# Recognition of a bacterial cupin by a helical minibinder

The target is a bacterial cupin type-1 domain-containing protein, a member of a family built around a small β-barrel. The sequence used here may represent one domain of the full protein. Its binding site consists almost entirely of loops, with an arginine contributed by a strand.

Target sequence: MSVKHAEDVEKKDVAAGKDTTIQVLISAQEGPNFALRKFSMLPGGGMPRHTNAVEHEQYVLRGRARVGIGGEDHEVRAGDALFIPEGAIHYYENIGEEPFEFLCIVPNKPDEIKVVEEGC

Starting sequence of the 84-residue minibinder: GLSLEEQIEMLERKQFKIREAAVPIEEAIDQYEILLAHGNGEGREEIEMMKKMAEEMIEMFLKMLRMLQGMVDKLKKKLKKQNQ

A model of the two together, with the target as the first chain:
Amino acid sequence: MSVKHAEDVEKKDVAAGKDTTIQVLISAQEGPNFALRKFSMLPGGGMPRHTNAVEHEQYVLRGRARVGIGGEDHEVRAGDALFIPEGAIHYYENIGEEPFEFLCIVPNKPDEIKVVEEGC
Amino acid sequence: GLSLEEQIEMLERKQFKIREAAVPIEEAIDQYEILLAHGNGEGREEIEMMKKMAEEMIEMFLKMLRMLQGMVDKLKKKLKKQNQ
């Protein structure tokens, strides 16, 4: 079990993002089912269109952004909750003048690979 | 040839392509961490090696992105002076 303050968690640059950092607040080693992460994107920063193997549940802490989910654009702000289905195309763009920060919860599930025996 | 604006656009397009390439690599690192934390230990050394290789690729991408940003910043300053 653990209790920690976000200020004590290392910020790491996200190569996929522009001016984007991640803090792993609760890691896969700490929690068996979910990871809790905090993203920060500076003004003009964000992430390109992409997909993920797992769903994301997100809660906006600060700032304003344009977010695309499944081909629909949304403007989000502090207090908004986002659900990104697994495999859905999404992107982020900080359109405000302060950092855009959000919590992100993802399941700790490896990719499921079904092996089909060749021949028999 | 290229105008300052065109040079900036070309460099920023390269940054965008690098960011796109980083997406699956960062996702793979996440999956390797899950396997190392919750797997049965089978193939641990191989998974650790693959994770290390992916992490080194990400560090290289970060270095490339920083270098490109430095070039973009210099060109933007030059463009700002040209337009004054």
């Amino acid at each position: 079990m653990s209790v920690k303050h976000a200020e004590d968690v290392e910020k790491k640059d996200v190569a996929a993002g522009k001016d984007t950092t991640i803090q792993v607040l609760i890691s896969a080693q700490e929690g068996p089912n979910f990871a809790l992460r905090k993203f920060s994107m500076l003004p003009g920063g964000g992430m390109p269109r992409h997909t993920n193997a797992v769903e994301h549940e997100q809660y906006v802490l600060r700032g304003r952004a344009r977010v695309g989910i499944g081909g629909e654009d949304h403007e989000v702000r502090a207090g908004d909750a986002l659900f990104i289905p697994e495999g859905a195309i999404h992107y982020y763009e900080n359109i405000g003048e302060e950092p855009f920060e959000f919590l992100c919860i993802v399941p700790n599930k490896p990719d499921e690979i079904k092996v089909v025996e060749e021949g028999c | 040839g290229l105008s300052l604006e065109e040079q900036i656009e070309m460099l920023e397009r390269k940054q965008f392509k690098i960011r796109e390439a980083a997406v699956p690599i960062e996702e793979a690192i996440d999956q390797y961490e899950i396997l190392l934390a919750h797997g049965n230990g089978e193939g641990r050394e191989e998974i650790e090696m693959m994770k290390k290789m992916a992490e080194e690729m990400i560090e290289m991408f970060l270095k490339m992105l920083r270098m490109l940003q430095g070039m973009v910043d210099k060109l933007k300053k030059k463009l700002k002076k040209q337009n004054q």

All structures and binding effects described here are computed, and none has been measured in a laboratory.

Helix 1 of the binder supplies most of the starting interface. Toward one end, its Glu26 hydrogen-bonds to the backbone of target Ala15 and Ala16. Further along, its Asp30 forms a salt bridge with target Arg37, and its Gln31 bonds to the backbone of target Asp111. From helix 2, Ile58, Leu62 and Leu65 gather around target Ala15. Each design below alters the binder of the best design so far and is compared with it.

## Helix 1 beside the target's Ala16 and His50 loops

In the model, Arg19Met/Val23Ala seems to diminish affinity. Binder Arg19 lies along target Ala16, Gly17 and Lys18, whereas methionine gives up Lys18 for Pro48. One helical turn away, binder Val23 rests against target Ala16 and His50, but alanine loses His50 and only grazes its neighbours. New contacts from binder Phe16 and Glu27 do not make up the difference. Either substitution could be responsible, and neither is kept.

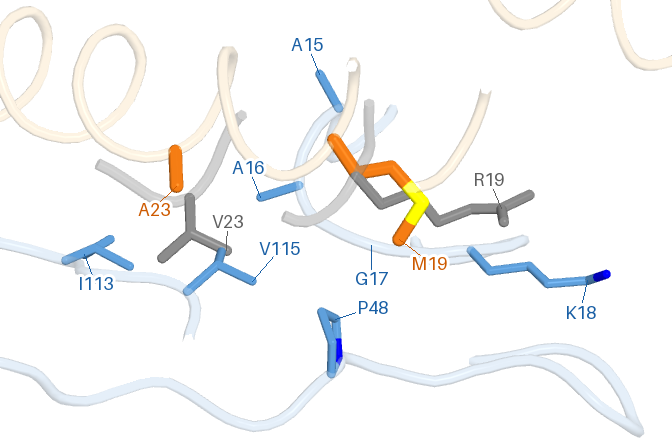
Arg19Met/Val23Ala near target Ala16, Gly17, Lys18 and Pro48, with old side chains in gray, new ones in orange and target residues in blue. Throughout, dashed lines are the polar contacts of just the one model drawn; the discussion ignores those that don't recur across predictions.

For Glu27Gln, the computed result is tighter binding. The binder's glutamate only brushes target Thr51 and Asn52, while glutamine hydrogen-bonds to the backbone of Thr51 and leans against Ile113. An amide can donate a hydrogen bond to a backbone carbonyl, which a charged carboxylate cannot, and this may explain the gain. The design with Gln27 becomes the best so far.

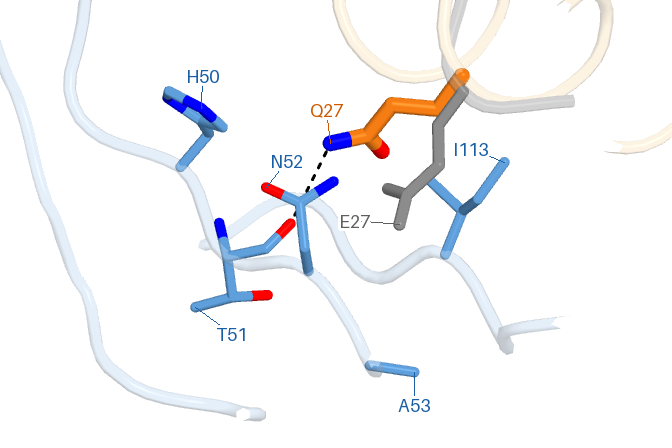
Glu27Gln beside target Thr51, Asn52 and Ile113.

The sequence containing Glu20Lys is predicted to bind about as tightly as the best design so far. Binder Glu20 makes only glancing contact with target Pro48. Lysine lies against target Pro48 and Val115 and forms a salt bridge with Glu117. The added contacts bring no clear benefit, perhaps because ordering and desolvating a flexible side chain costs about as much as they return. Glu20 stays.

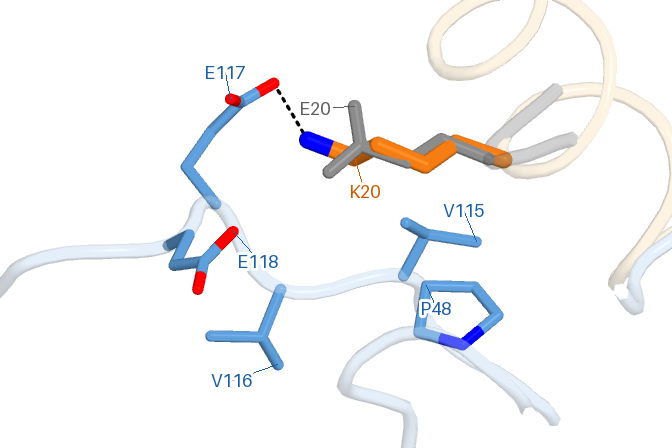
Glu20Lys with target Pro48, Val115 and Glu117.

Modelling Arg19Leu suggests much poorer binding. Where arginine extends along target Ala16, Gly17 and Lys18, the leucine design cannot be placed reliably on the target, so there are no new contacts to interpret. The loop may need arginine's reach or its polar tip, and leucine offers neither. Arg19 is retained.

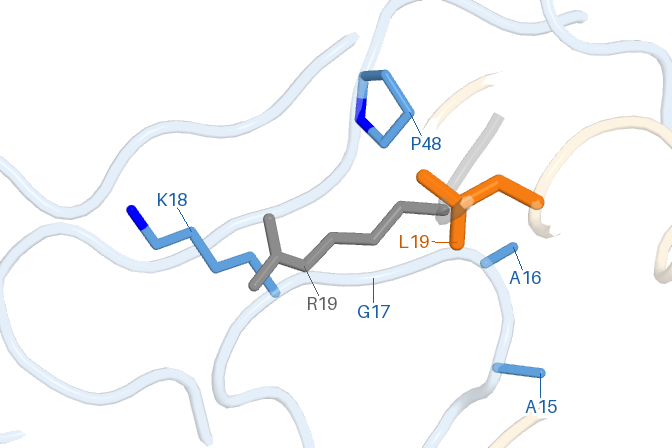
Arg19Leu and the target loop from Ala15 to Lys18.

The Val23Ile variant is expected to bind more avidly than the best design so far. Binder Val23 touches target Ala16 and His50, and in this model isoleucine holds only His50, so the contacts do not explain the improvement. One possibility is that the extra methylene group fills the space beside the histidine ring more closely. Ile23 is carried forward with Gln27.

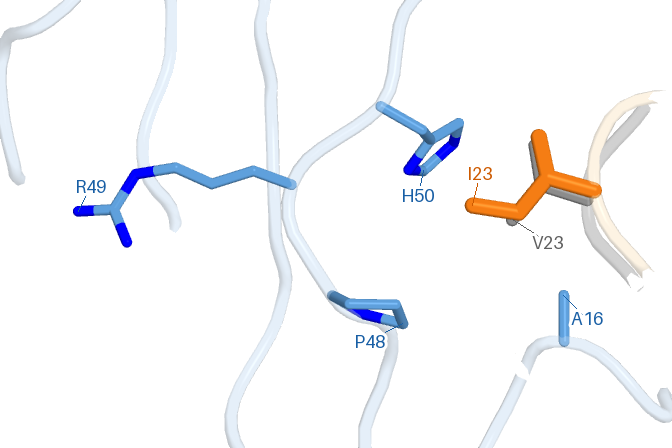
Val23Ile near target Ala16, Pro48 and His50.

## Across the binder's helical face

His38Tyr seems to diminish predicted affinity sharply. At the far end of helix 1, binder His38 hydrogen-bonds to the backbone of target Ala28 and Pro32 and rests on that proline. Tyrosine bonds to the backbone of target Ala28 and Gly31 and touches Pro32 and Asn108. These contacts give no obvious reason for so large a loss, though the bigger ring may sit awkwardly between the loops. The substitution is dropped.

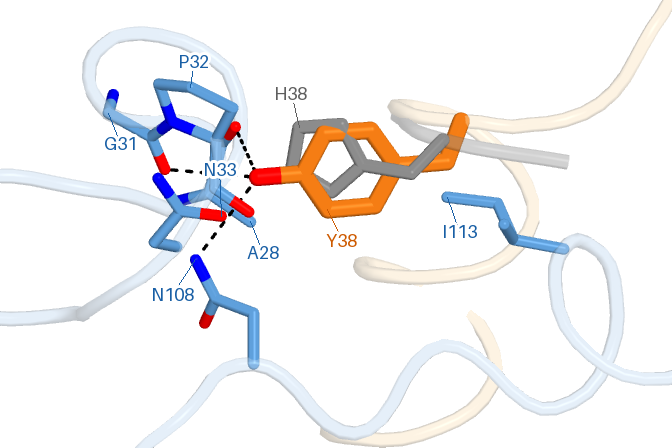
His38Tyr among target Ala28, Gly31, Pro32 and Asn108.

For Ala22Phe, the calculation gives far weaker binding. The methyl group of Ala22, on binder helix 1, sits directly against target Ala15 and Ala16. With phenylalanine, no dependable bound arrangement emerges. The helix probably approaches this loop too closely to admit an aromatic ring, and alanine is kept.

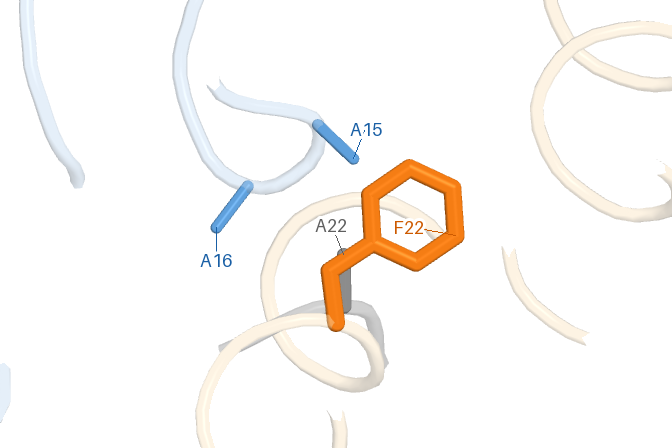
Ala22Phe opposite target Ala15 and Ala16.

The sequence containing Arg19Leu/Leu65Pro is predicted to bind much more loosely. The original binder residues meet the same target loop, Arg19 at Ala16 through Lys18 and Leu65 at Ala15, but the modelled placement of the variant is too uncertain to read. Proline may disrupt helix 2. Since Arg19Leu alone already causes a large loss, however, the proline's share is unknown. Neither is adopted.

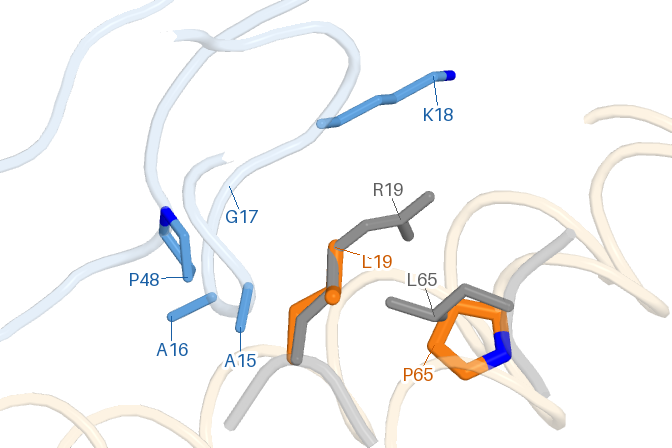
Arg19Leu/Leu65Pro around target Ala15, Ala16, Gly17 and Lys18.

Modelling Gln27Tyr/Glu33Tyr points to poorer binding. Binder Tyr27 touches target Ala53 but lacks glutamine's hydrogen bond to the Thr51 backbone. Further along helix 1, Glu33 scarcely reaches target Ala28, while Tyr33 settles against target Gln29. The lost hydrogen bond is a plausible cause, although this design cannot separate the two substitutions. Both are set aside.

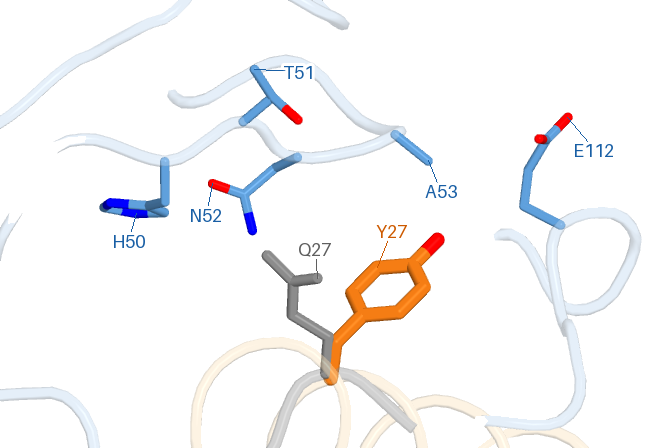
Gln27Tyr beside target Thr51, Asn52 and Ala53.

The Gln27Leu variant is expected to bind less avidly than the best design so far. Leucine makes nonpolar contact with target Ile113, but its side chain cannot bond to the backbone of target Thr51. Glutamate and tyrosine also lack that bond in their models, which supports the inference that the amide is what suits this position. Gln27 remains.

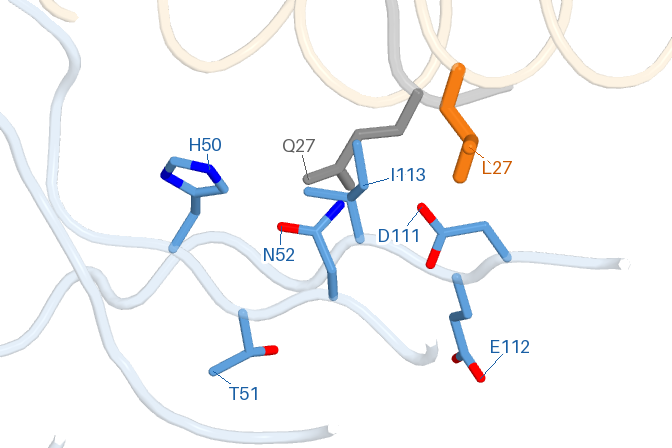
Gln27Leu near target Thr51 and Ile113.

## The far end of helix 1 and the chain beyond

Ile34Val seems to leave predicted affinity essentially intact. Both side chains at this helix 1 position lie against target Asn108, Lys109 and Pro110. The smaller β-branched residue apparently covers the loop well enough, but it offers no advantage, and the binder keeps Ile34.

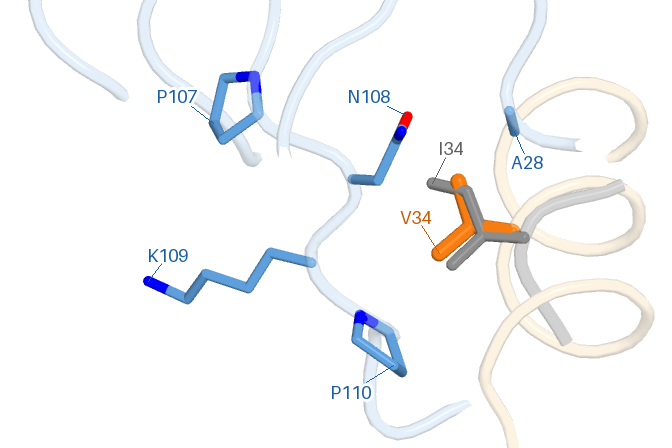
Ile34Val against target Asn108, Lys109 and Pro110.

For Glu42Asp, computed binding is about the same. This residue lies in a binder loop, and neither side chain makes lasting contact with the target. Little effect is to be expected from shortening such a residue while preserving its charge. Glu42 is left in place.

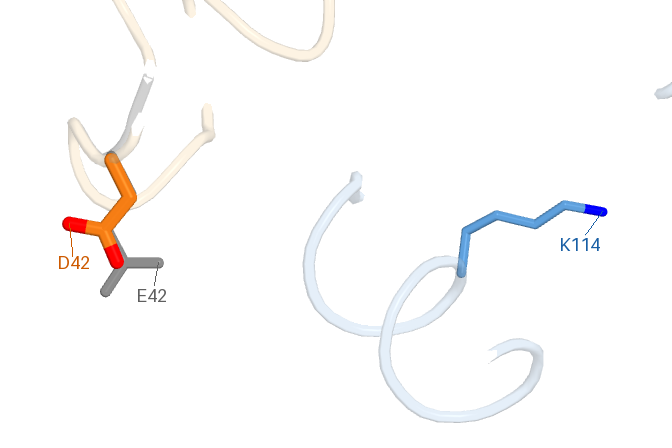
Glu42Asp shown with target Lys114.

The sequence containing His38Arg/Met50Lys is predicted to bind more tightly. Binder Arg38 gives up histidine's bonds to target Ala28 and Pro32 and instead hydrogen-bonds to the backbone of target Asn108, a role suited to a long, flexible donor. Position 50, on binder helix 2, has no persistent target contact as either methionine or lysine. Arg38 is therefore the more obvious candidate, but an indirect effect of Lys50 on charge or helix stability cannot be excluded. Both pass into the best design so far.

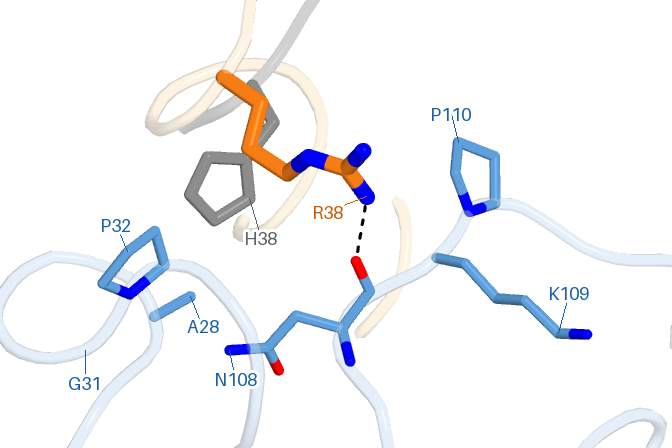
His38Arg with target Ala28, Pro32 and Asn108.

Modelling Arg38Tyr/Leu65Val suggests poorer binding. Binder Tyr38 exchanges the bond to target Asn108 for backbone bonds to Ala28 and Gly31, lying against Ala28 and Pro32. On helix 2, the shorter Val65 loses leucine's contact with target Ala15. The result agrees with the earlier cost of tyrosine at position 38, though either change may contribute. Arg38 and Leu65 are retained.

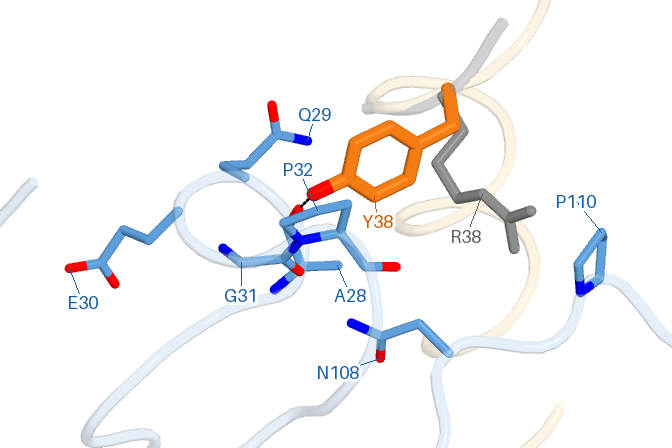
Arg38Tyr among target Ala28, Gly31, Pro32 and Asn108.

## The surface around target Pro48

The Ile23Met/Ala37Glu variant is expected to bind less avidly than the best design so far. In that design, binder Ile23 nestles among target Ala16, His50 and Val115. Methionine keeps Ala16 and His50 but trades Val115 for Met47 and Pro48. Near the end of helix 1, Glu37 meets target Ala28 and Gln29, as alanine does. The cost could come from methionine's flexibility or from placing a charge at a close contact, and neither substitution is kept.

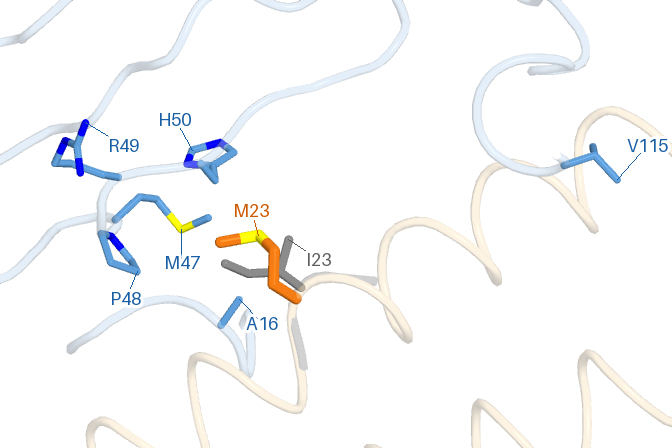
Ile23Met near target Ala16, Met47, Pro48, His50 and Val115.

Glu20Met seems to leave modelled affinity much as it is. Binder Glu20 here only skims target Val115, Val116 and Glu118, whereas methionine rests on target Pro48. As with lysine, closer contact brings no clear gain, suggesting a tolerant position at the rim of the site. Glutamate stays.

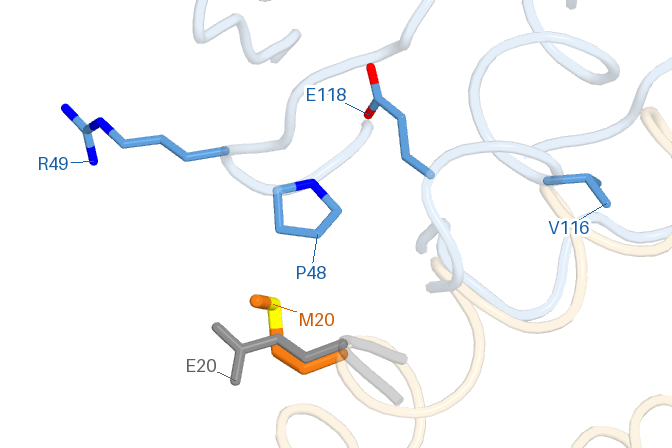
Glu20Met with target Pro48, Val116 and Glu118.

For Arg19Ile, the computed result is weaker binding. Isoleucine preserves the contacts with target Ala16, Gly17 and Lys18 and adds Pro48, while binder Gln69 gains a hydrogen bond to target Lys18. However, binder Glu26 loses its packing against target Val14 and Ala15 and its bond to the Ala16 backbone. Arginine may thus help seat this loop against the helix in a way that nonpolar replacements do not. Arg19 is kept.

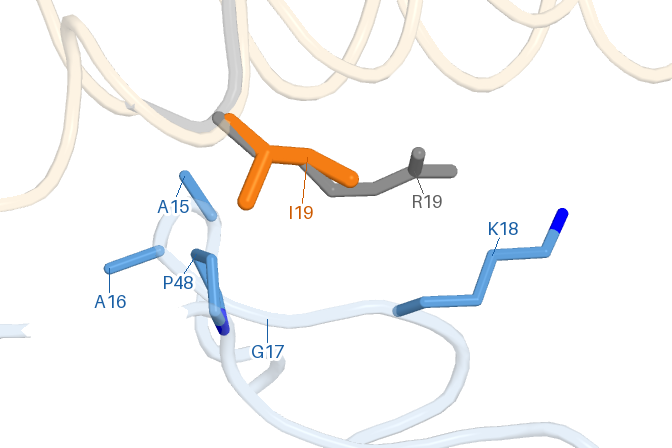
Arg19Ile beside target Ala16, Gly17, Lys18 and Pro48.

## The interface as a whole

The best design overall carries Val23Ile/Glu27Gln/His38Arg/Met50Lys and is predicted to bind far better than the starting sequence, with a confidently modelled interface.

Final sequence: GLSLEEQIEMLERKQFKIREAAIPIEQAIDQYEILLARGNGEGREEIEMKKKMAEEMIEMFLKMLRMLQGMVDKLKKKLKKQNQ

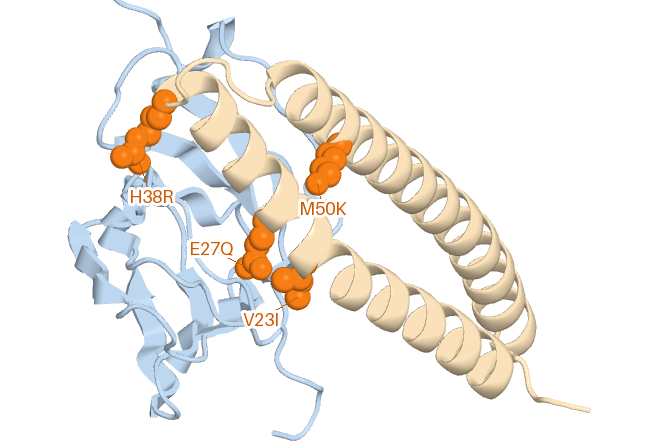
The final complex, with the target in pale blue, the binder in pale orange and the side chains that differ from the start as orange spheres.

The predictions favor a helix that offers hydrogen bonds to the backbone of the target's loops. Binder Glu26 serves target Ala15 and Ala16, Gln27 serves Thr51, Gln31 serves Asp111 and Arg38 serves Asn108, while binder Asp30 pairs with target Arg37. Of these, the amide at position 27 has the most direct support. Arg38 is favored in company with Lys50, and the others are never varied.

Around these bonds, the models prefer a binder with arginine at 19, a small residue at 22 and isoleucine at 23, and they place the aliphatic side chains of helix 2 over target Ala15. Binder position 34 accepts isoleucine or valine, and positions 20 and 42 tolerate the changes examined. The predictions argue against nonpolar replacements at 19, loss of the amide at 27, phenylalanine at 22 and tyrosine at 38. Shortening Leu65 or replacing it with proline also warrants caution, although each appears only alongside another substitution.